The target is a DUF861 domain-containing protein from a Methylococcales bacterium. The site is made mostly of strands and the loops beside them, and it presents aromatic side chains alongside acidic ones.

Target sequence: MSKITIEHNPSEERLNELGVSSWEIWEKEISKFPIDFDETECAYVLDGEILVTPKGEEPVRIVAGDLVSFHAGLDSQWEVVKPLRKHYSYAFPNGI

The binder is a nanobody, and it starts as: EVQLVESGGGLVQAGGSLRLSCVASGITDGLKSMAWYRQPPGNERDWVATIQLDITRYADSVKGRFTVSRDNAKNTLYLQMNSLEPEDTATYYCWDRHHLIWGQGTLVTVSS

The predicted pose of the binder on its target:
Amino acid sequence: MSKITIEHNPSEERLNELGVSSWEIWEKEISKFPIDFDETECAYVLDGEILVTPKGEEPVRIVAGDLVSFHAGLDSQWEVVKPLRKHYSYAFPNGI
Amino acid sequence: EVQLVESGGGLVQAGGSLRLSCVASGITDGLKSMAWYRQPPGNERDWVATIQLDITRYADSVKGRFTVSRDNAKNTLYLQMNSLEPEDTATYYCWDRHHLIWGQGTLVTVSS
Repeated sequence: MSKITIEHNPSEERLNELGVSSWEIWEKEISKFPIDFDETECAYVLDGEILVTPKGEEPVRIVAGDLVSFHAGLDSQWEVVKPLRKHYSYAFPNGI
Repeated sequence: EVQLVESGGGLVQAGGSLRLSCVASGITDGLKSMAWYRQPPGNERDWVATIQLDITRYADSVKGRFTVSRDNAKNTLYLQMNSLEPEDTATYYCWDRHHLIWGQGTLVTVSS
């Protein structure tokens, strides 16, 4: 089962129902770094582009407008290819 | 530049309590997403608790015994540990998810 779930361009109504506008914002410049997720993080990308490569798997491209769950147990390498700005939340332990 | 310093560790008998503190310096907008981890001797670092806005989450092994909280006026994260057991013995680290910074750790030893 994939450790990364992506919902592309969800409706404004769906984002409002999830409360995305109240989630914290995280920004990251062009860079490469590992992130291992011990908890599920849900994120909505406002701007930018990243490649997230799960250990032993192919890279997953994530861009502005993507609503993403990085599920608990994901060990990954991140590459920020365009400066990233995203909302993020740990309120959804099983993903969205 | 953000730095995290833990304190409050020590030796305590089983059934006792400790309160750990993690003071963040270089923070201007208050604490964001923060977590506590612990590393038992000779073992991997394990997630303990998370606080983000009003949301708190705990590992099953500590639910009902540990409470994470924060004081944004002091840029300080707390972990209240009650009903301590020998298996809680570990070096406890705070983790700032927003800045991707670890503290240096504080040792907690729980004797039987």

On the target, W26, F33, I35 and Y88 lie in strands, while E24, D38, E39, Y90, A91 and P93 lie in loops. All structures here are predicted, and each verdict on binding is computed from those models rather than measured. Every variant carries one mutation in the binder and is compared with the parent sequence, the best design up to that point.

We begin with L31->I in CDR1, where the leucine only grazes target E24. The modelled interface holds about level, and the parent sequence stays as it is. The isoleucine makes no consistent contact, and target E24 loses its contact with binder K32 and its hydrogen bond to the backbone of binder S33. Those losses carry no evident cost in this variant.

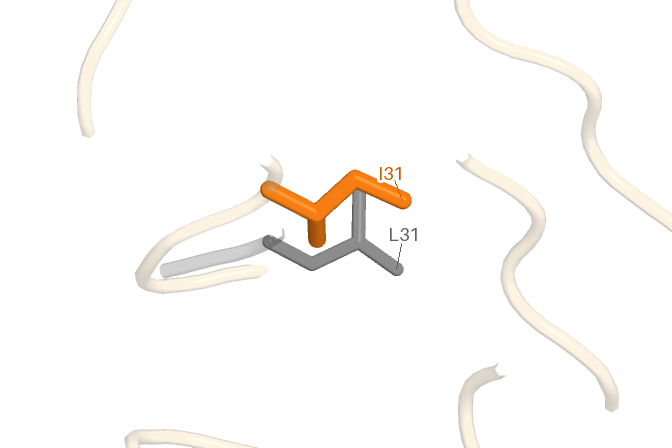
L31->I is shown with the old side chain in gray and the new one in orange; target residues, blue in the close-ups, are too distant to be drawn here. The close-ups each come from a single predicted structure, whose polar contacts are dashed; the text follows the consensus of the predictions, so the two can differ.

Next door, K32->P replaces a lysine that rests against target E24. The modelled interface deteriorates sharply, and the nanobody can no longer be placed with confidence. Proline restricts the backbone and removes its amide hydrogen, so it may distort this stretch of CDR1.

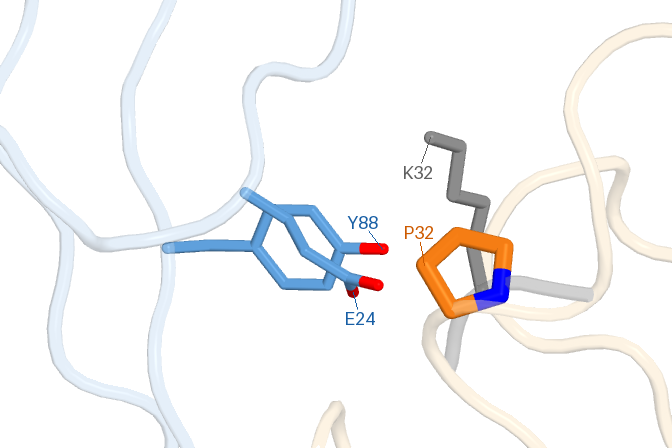
K32->P, overlaid on the parent's pose, with target E24 and Y88.

In CDR3, R97->M changes an arginine that forms a salt bridge with target E39 and both lies against and hydrogen-bonds to target Y90. The result is a large deterioration, with no reliable binding mode predicted. Methionine is long and flexible but cannot donate a hydrogen bond, which probably matters beside a carboxylate and a tyrosine hydroxyl.

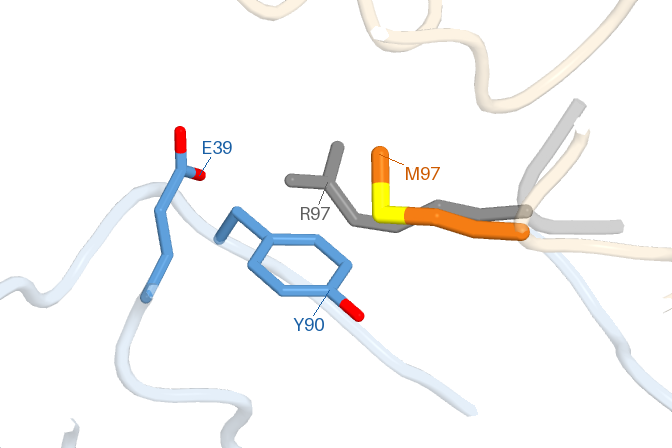
R97->M beside target E39 and Y90.

H98->Y alters the adjacent CDR3 residue, which sits against target W26, makes a backbone hydrogen bond to it, and also hydrogen-bonds to target Y88. The modelled interface improves greatly, and this variant becomes the parent sequence. Tyrosine keeps both interactions with W26 but gives up the bond to Y88. Its larger ring may cover this aromatic patch better, although the contacts alone do not explain the gain.

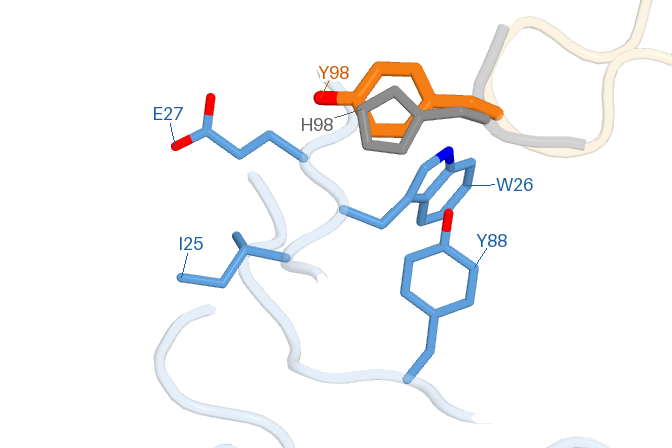
H98->Y among target I25, W26, E27 and Y88.

In CDR2, I55->G removes a side chain that leans on target A91. Here the modelled interface deteriorates badly, and the prediction settles on no trustworthy pose. Glycine presumably both gives up a small hydrophobic contact and loosens the loop.

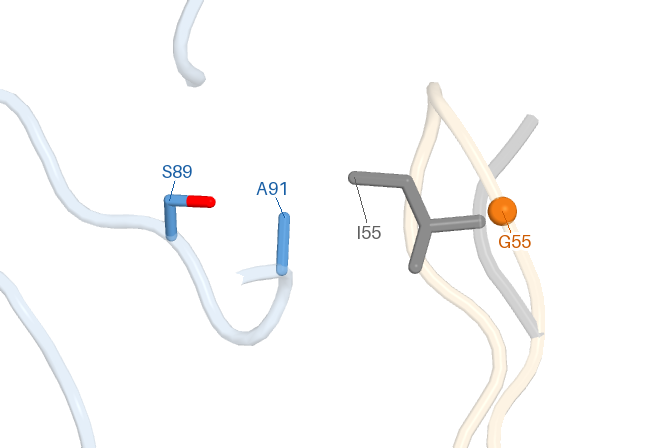
I55->G, superposed on the parent's pose, near target S89 and A91.

S33->R puts a long, charged side chain into CDR1, where the serine touches target Y88 and hydrogen-bonds through its backbone to target E24. A steep deterioration of the modelled interface follows. The arginine reaches target Y90 and forms a salt bridge with target E39, and binder K32 gains one with E24. However, binder Q52 loses its hold on E24, binder T50 no longer lies against E39, and binder R97 ends up near the like charge of target K86. The bulk appears to displace its neighbours at a cost the new salt bridges cannot repay.

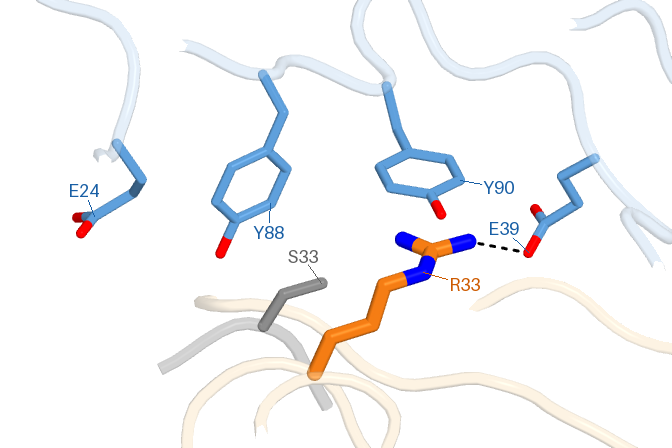
S33->R with target E24, E39, Y88 and Y90.

Q52->L exchanges a CDR2 glutamine that contacts target E24 and Y90 and hydrogen-bonds to E24 and to the backbone of target Y88 and Y90. The modelled interface deteriorates severely. Leucine touches all three residues but makes none of those bonds, and binder S33 and L53 lose their links to E24. New contacts elsewhere, including a salt bridge from binder K32 to E24, do not compensate. The glutamine's amide seems to be what counts, since it can pair with the target's main chain.

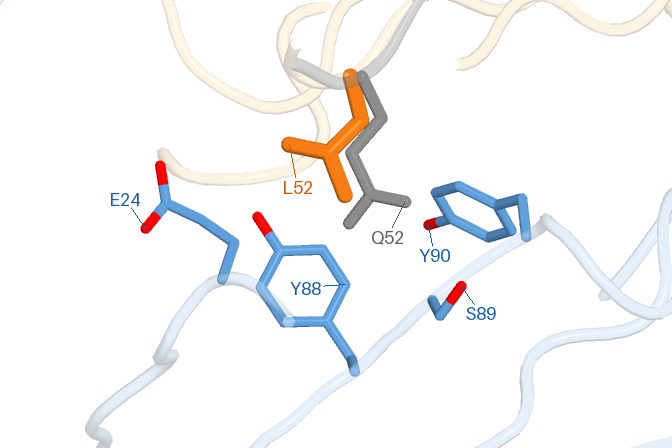
Q52->L surrounded by target E24, Y88, S89 and Y90.

K32->N shortens and neutralizes the CDR1 lysine, which in this parent only brushes target E24 and Y88. The modelled interface deteriorates by a wide margin. Asparagine does lie against E24, but binder S33 and Q52 both lose their hydrogen bonds to that glutamate. A residue with little direct contact may still help to position its neighbours.

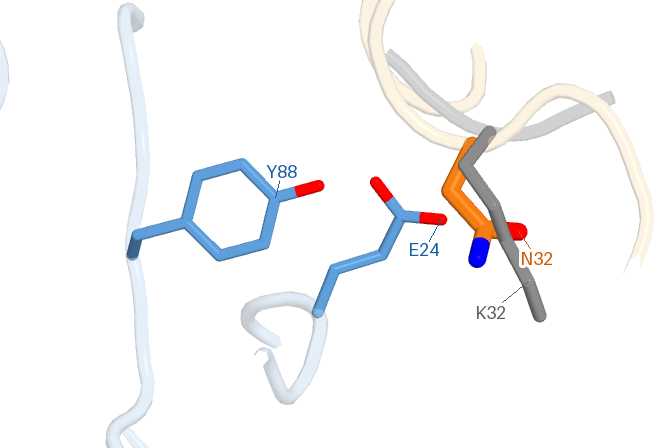
K32->N next to target E24 and Y88.

R57->D reverses the charge of a CDR2 residue that currently rests on target P93. The deterioration is large, leaving no dependable model of the complex. In the starting design this arginine forms a salt bridge with target E39, so an aspartate here probably faces repulsion from that acidic loop.

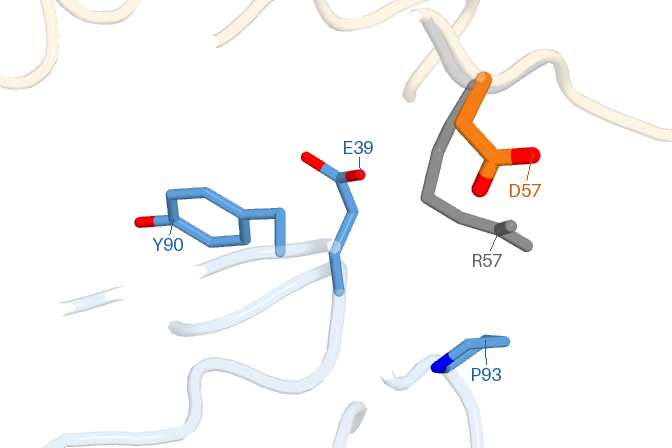
R57->D, placed on the parent's pose, with target E39, Y90 and P93.

S33->N modestly enlarges the serine that sits against target Y88 and bonds through its backbone to target E24. The modelled interface deteriorates drastically, and the binder's placement becomes uncertain. Taken with the arginine result, this suggests there is little room at this position.

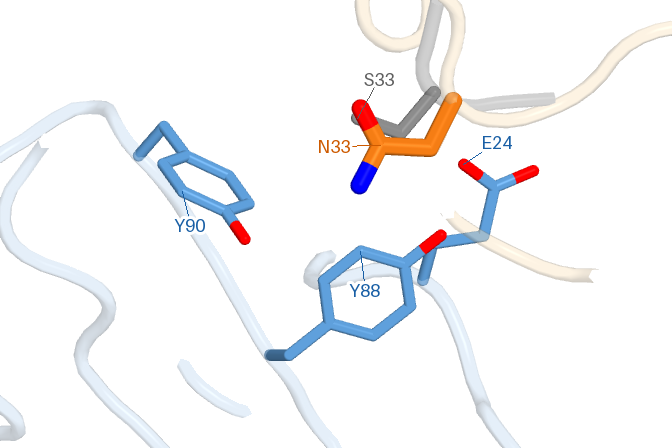
S33->N alongside target E24, Y88 and Y90.

In CDR3, L100->E replaces a leucine that now contacts target F33. This causes a major deterioration, and no convincing pose emerges. A carboxylate would have to shed water to lie against a nonpolar ring, with nothing there to make up for it.

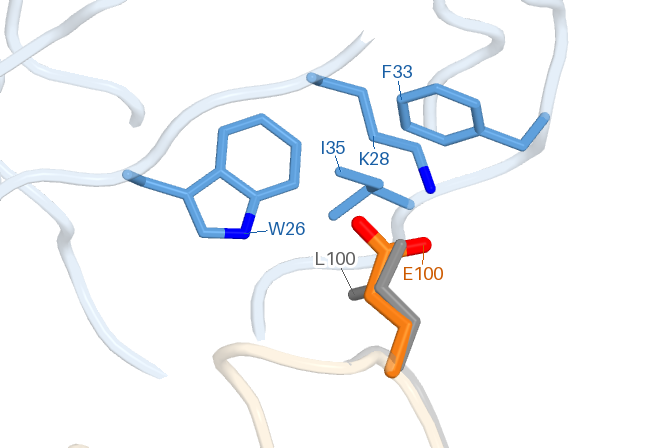
L100->E, laid over the parent's pose, with target W26, K28, F33 and I35.

I55->N trades the isoleucine against target A91 for a polar side chain of similar size. The modelled interface deteriorates, though less than with glycine. Asparagine only skims target Y90 and A91. Both results fit the idea that this spot favors a nonpolar side chain big enough to reach the alanine.

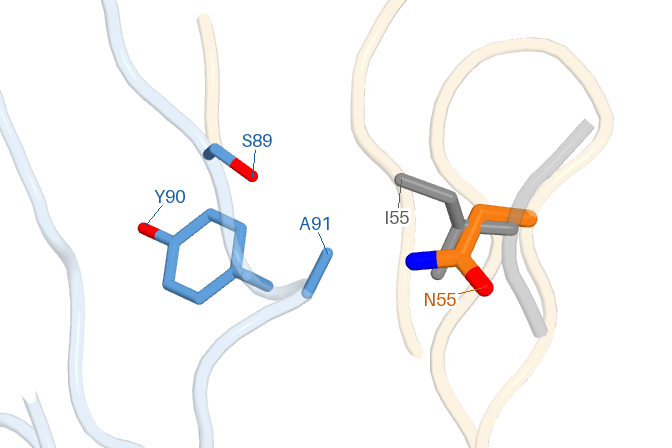
I55->N near target S89, Y90 and A91.

S33->H introduces a ring in place of the serine, with its contact to target Y88 and its backbone bond to target E24. The modelled interface deteriorates heavily. Histidine touches target Y90 instead, binder W47 loses its hydrogen bond to target E39, and binder Q52 loses its packing with E24 and its bond to the Y88 backbone. Crowding is again the likely cause.

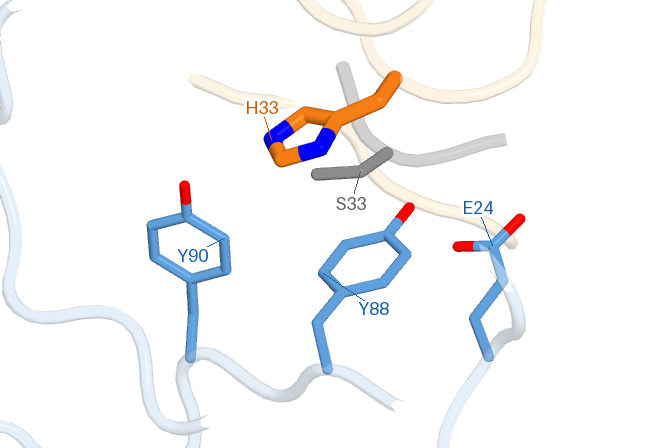
S33->H with target E24, Y88 and Y90.

S33->A removes the hydroxyl from that same serine between target E24 and Y88. The modelled interface improves, and the mutation joins Y98 in the parent sequence. Alanine keeps the backbone bond to E24 and nestles against both target Y88 and Y90, although binder R97 loses its hydrogen bond to Y90. A methyl group seems to suit a tight space beside two aromatic rings, where all three larger replacements fare poorly.

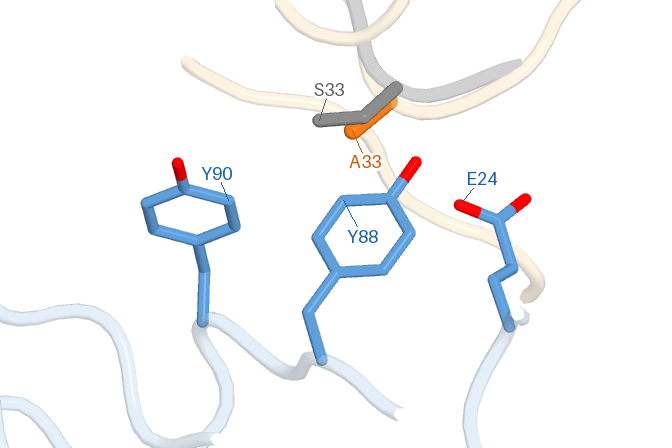
S33->A beside target E24, Y88 and Y90.

R97->H swaps the CDR3 arginine, still salt-bridged to target E39 and resting on target Y90, for a compact polar ring. An improvement in the modelled interface follows, and H97 is carried forward. Histidine hydrogen-bonds to both residues while staying against Y90. Binder Y37 shifts its hydrogen bond from target D38 to E39, and binder R57 gains one to the Y90 backbone. Set against the methionine variant, this suggests that hydrogen bonding matters more here than a full positive charge.

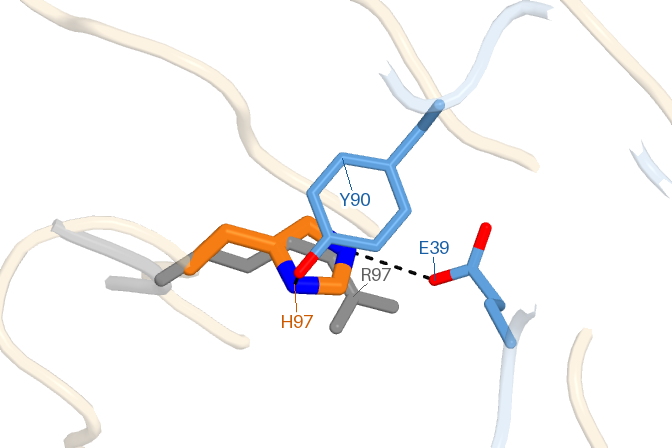
R97->H with target E39 and Y90.

K32->F puts an aromatic ring where the lysine lies along target E24. The modelled interface deteriorates substantially. Phenylalanine still touches E24, and the contacts offer no explanation. Since proline and asparagine also do badly, a flexible, positive side chain may be preferred near this glutamate.

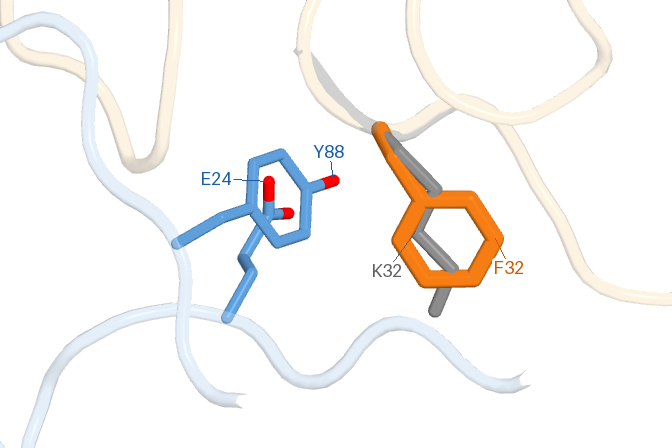
K32->F near target E24 and Y88.

L100->N places a neutral amide where the leucine contacts target F33 and I35. The modelled interface deteriorates sharply, to the point that the pose cannot be trusted. Together with the glutamate variant, this points to the loss of hydrophobic packing as the problem, whether or not the replacement is charged.

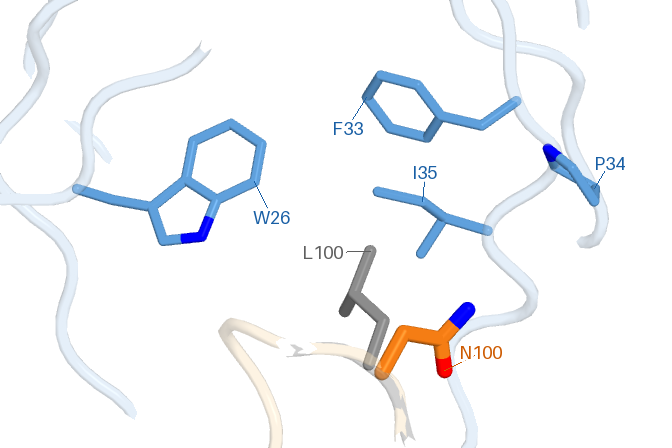
L100->N, overlaid on the parent's pose, with target W26, F33, P34 and I35.

The best design combines S33->A, R97->H and H98->Y. Its modelled interface is greatly improved over the start and is predicted with confidence.

Final sequence: EVQLVESGGGLVQAGGSLRLSCVASGITDGLKAMAWYRQPPGNERDWVATIQLDITRYADSVKGRFTVSRDNAKNTLYLQMNSLEPEDTATYYCWDHYHLIWGQGTLVTVSS

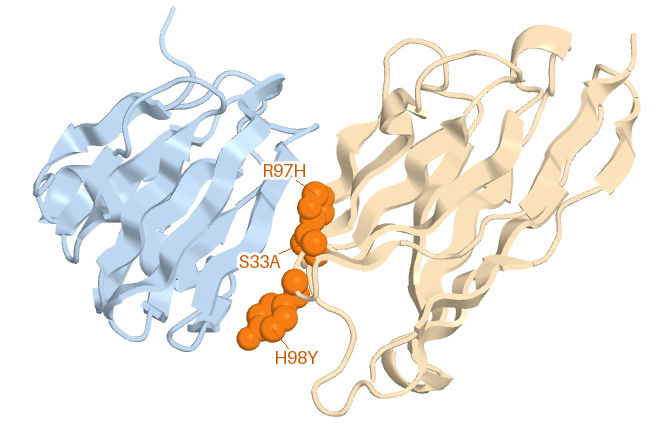
The final complex, with the target in pale blue, the binder in pale orange, and the side chains changed by S33->A, R97->H and H98->Y as orange spheres.

The predictions favor a binder that offers hydrogen bonds to the target's acidic loops and close packing to its aromatic residues. Around target E24, Y88 and Y90, that means a very small residue at binder position 33, preferably alanine, with lysine kept at 32 and glutamine at 52 to bond to both E24 and the target's backbone. Target E39 draws a cluster of polar partners from the binder: framework Y37 and W47, CDR2 T50 and R57, and position 97, where histidine does better than arginine. The nonpolar contacts are best served by tyrosine at binder position 98 against target W26 and Y88, leucine at 100 against target F33 and I35, and isoleucine at 55 against target A91.

In the binder, the models disfavor side chains larger than serine at 33, nonpolar replacements at 52 or 97, an acid at 57, polar residues at 55 or 100, glycine at 55, and proline, asparagine or phenylalanine at 32. They also suggest that an added salt bridge is a poor trade when making room for it disturbs the contacts around it.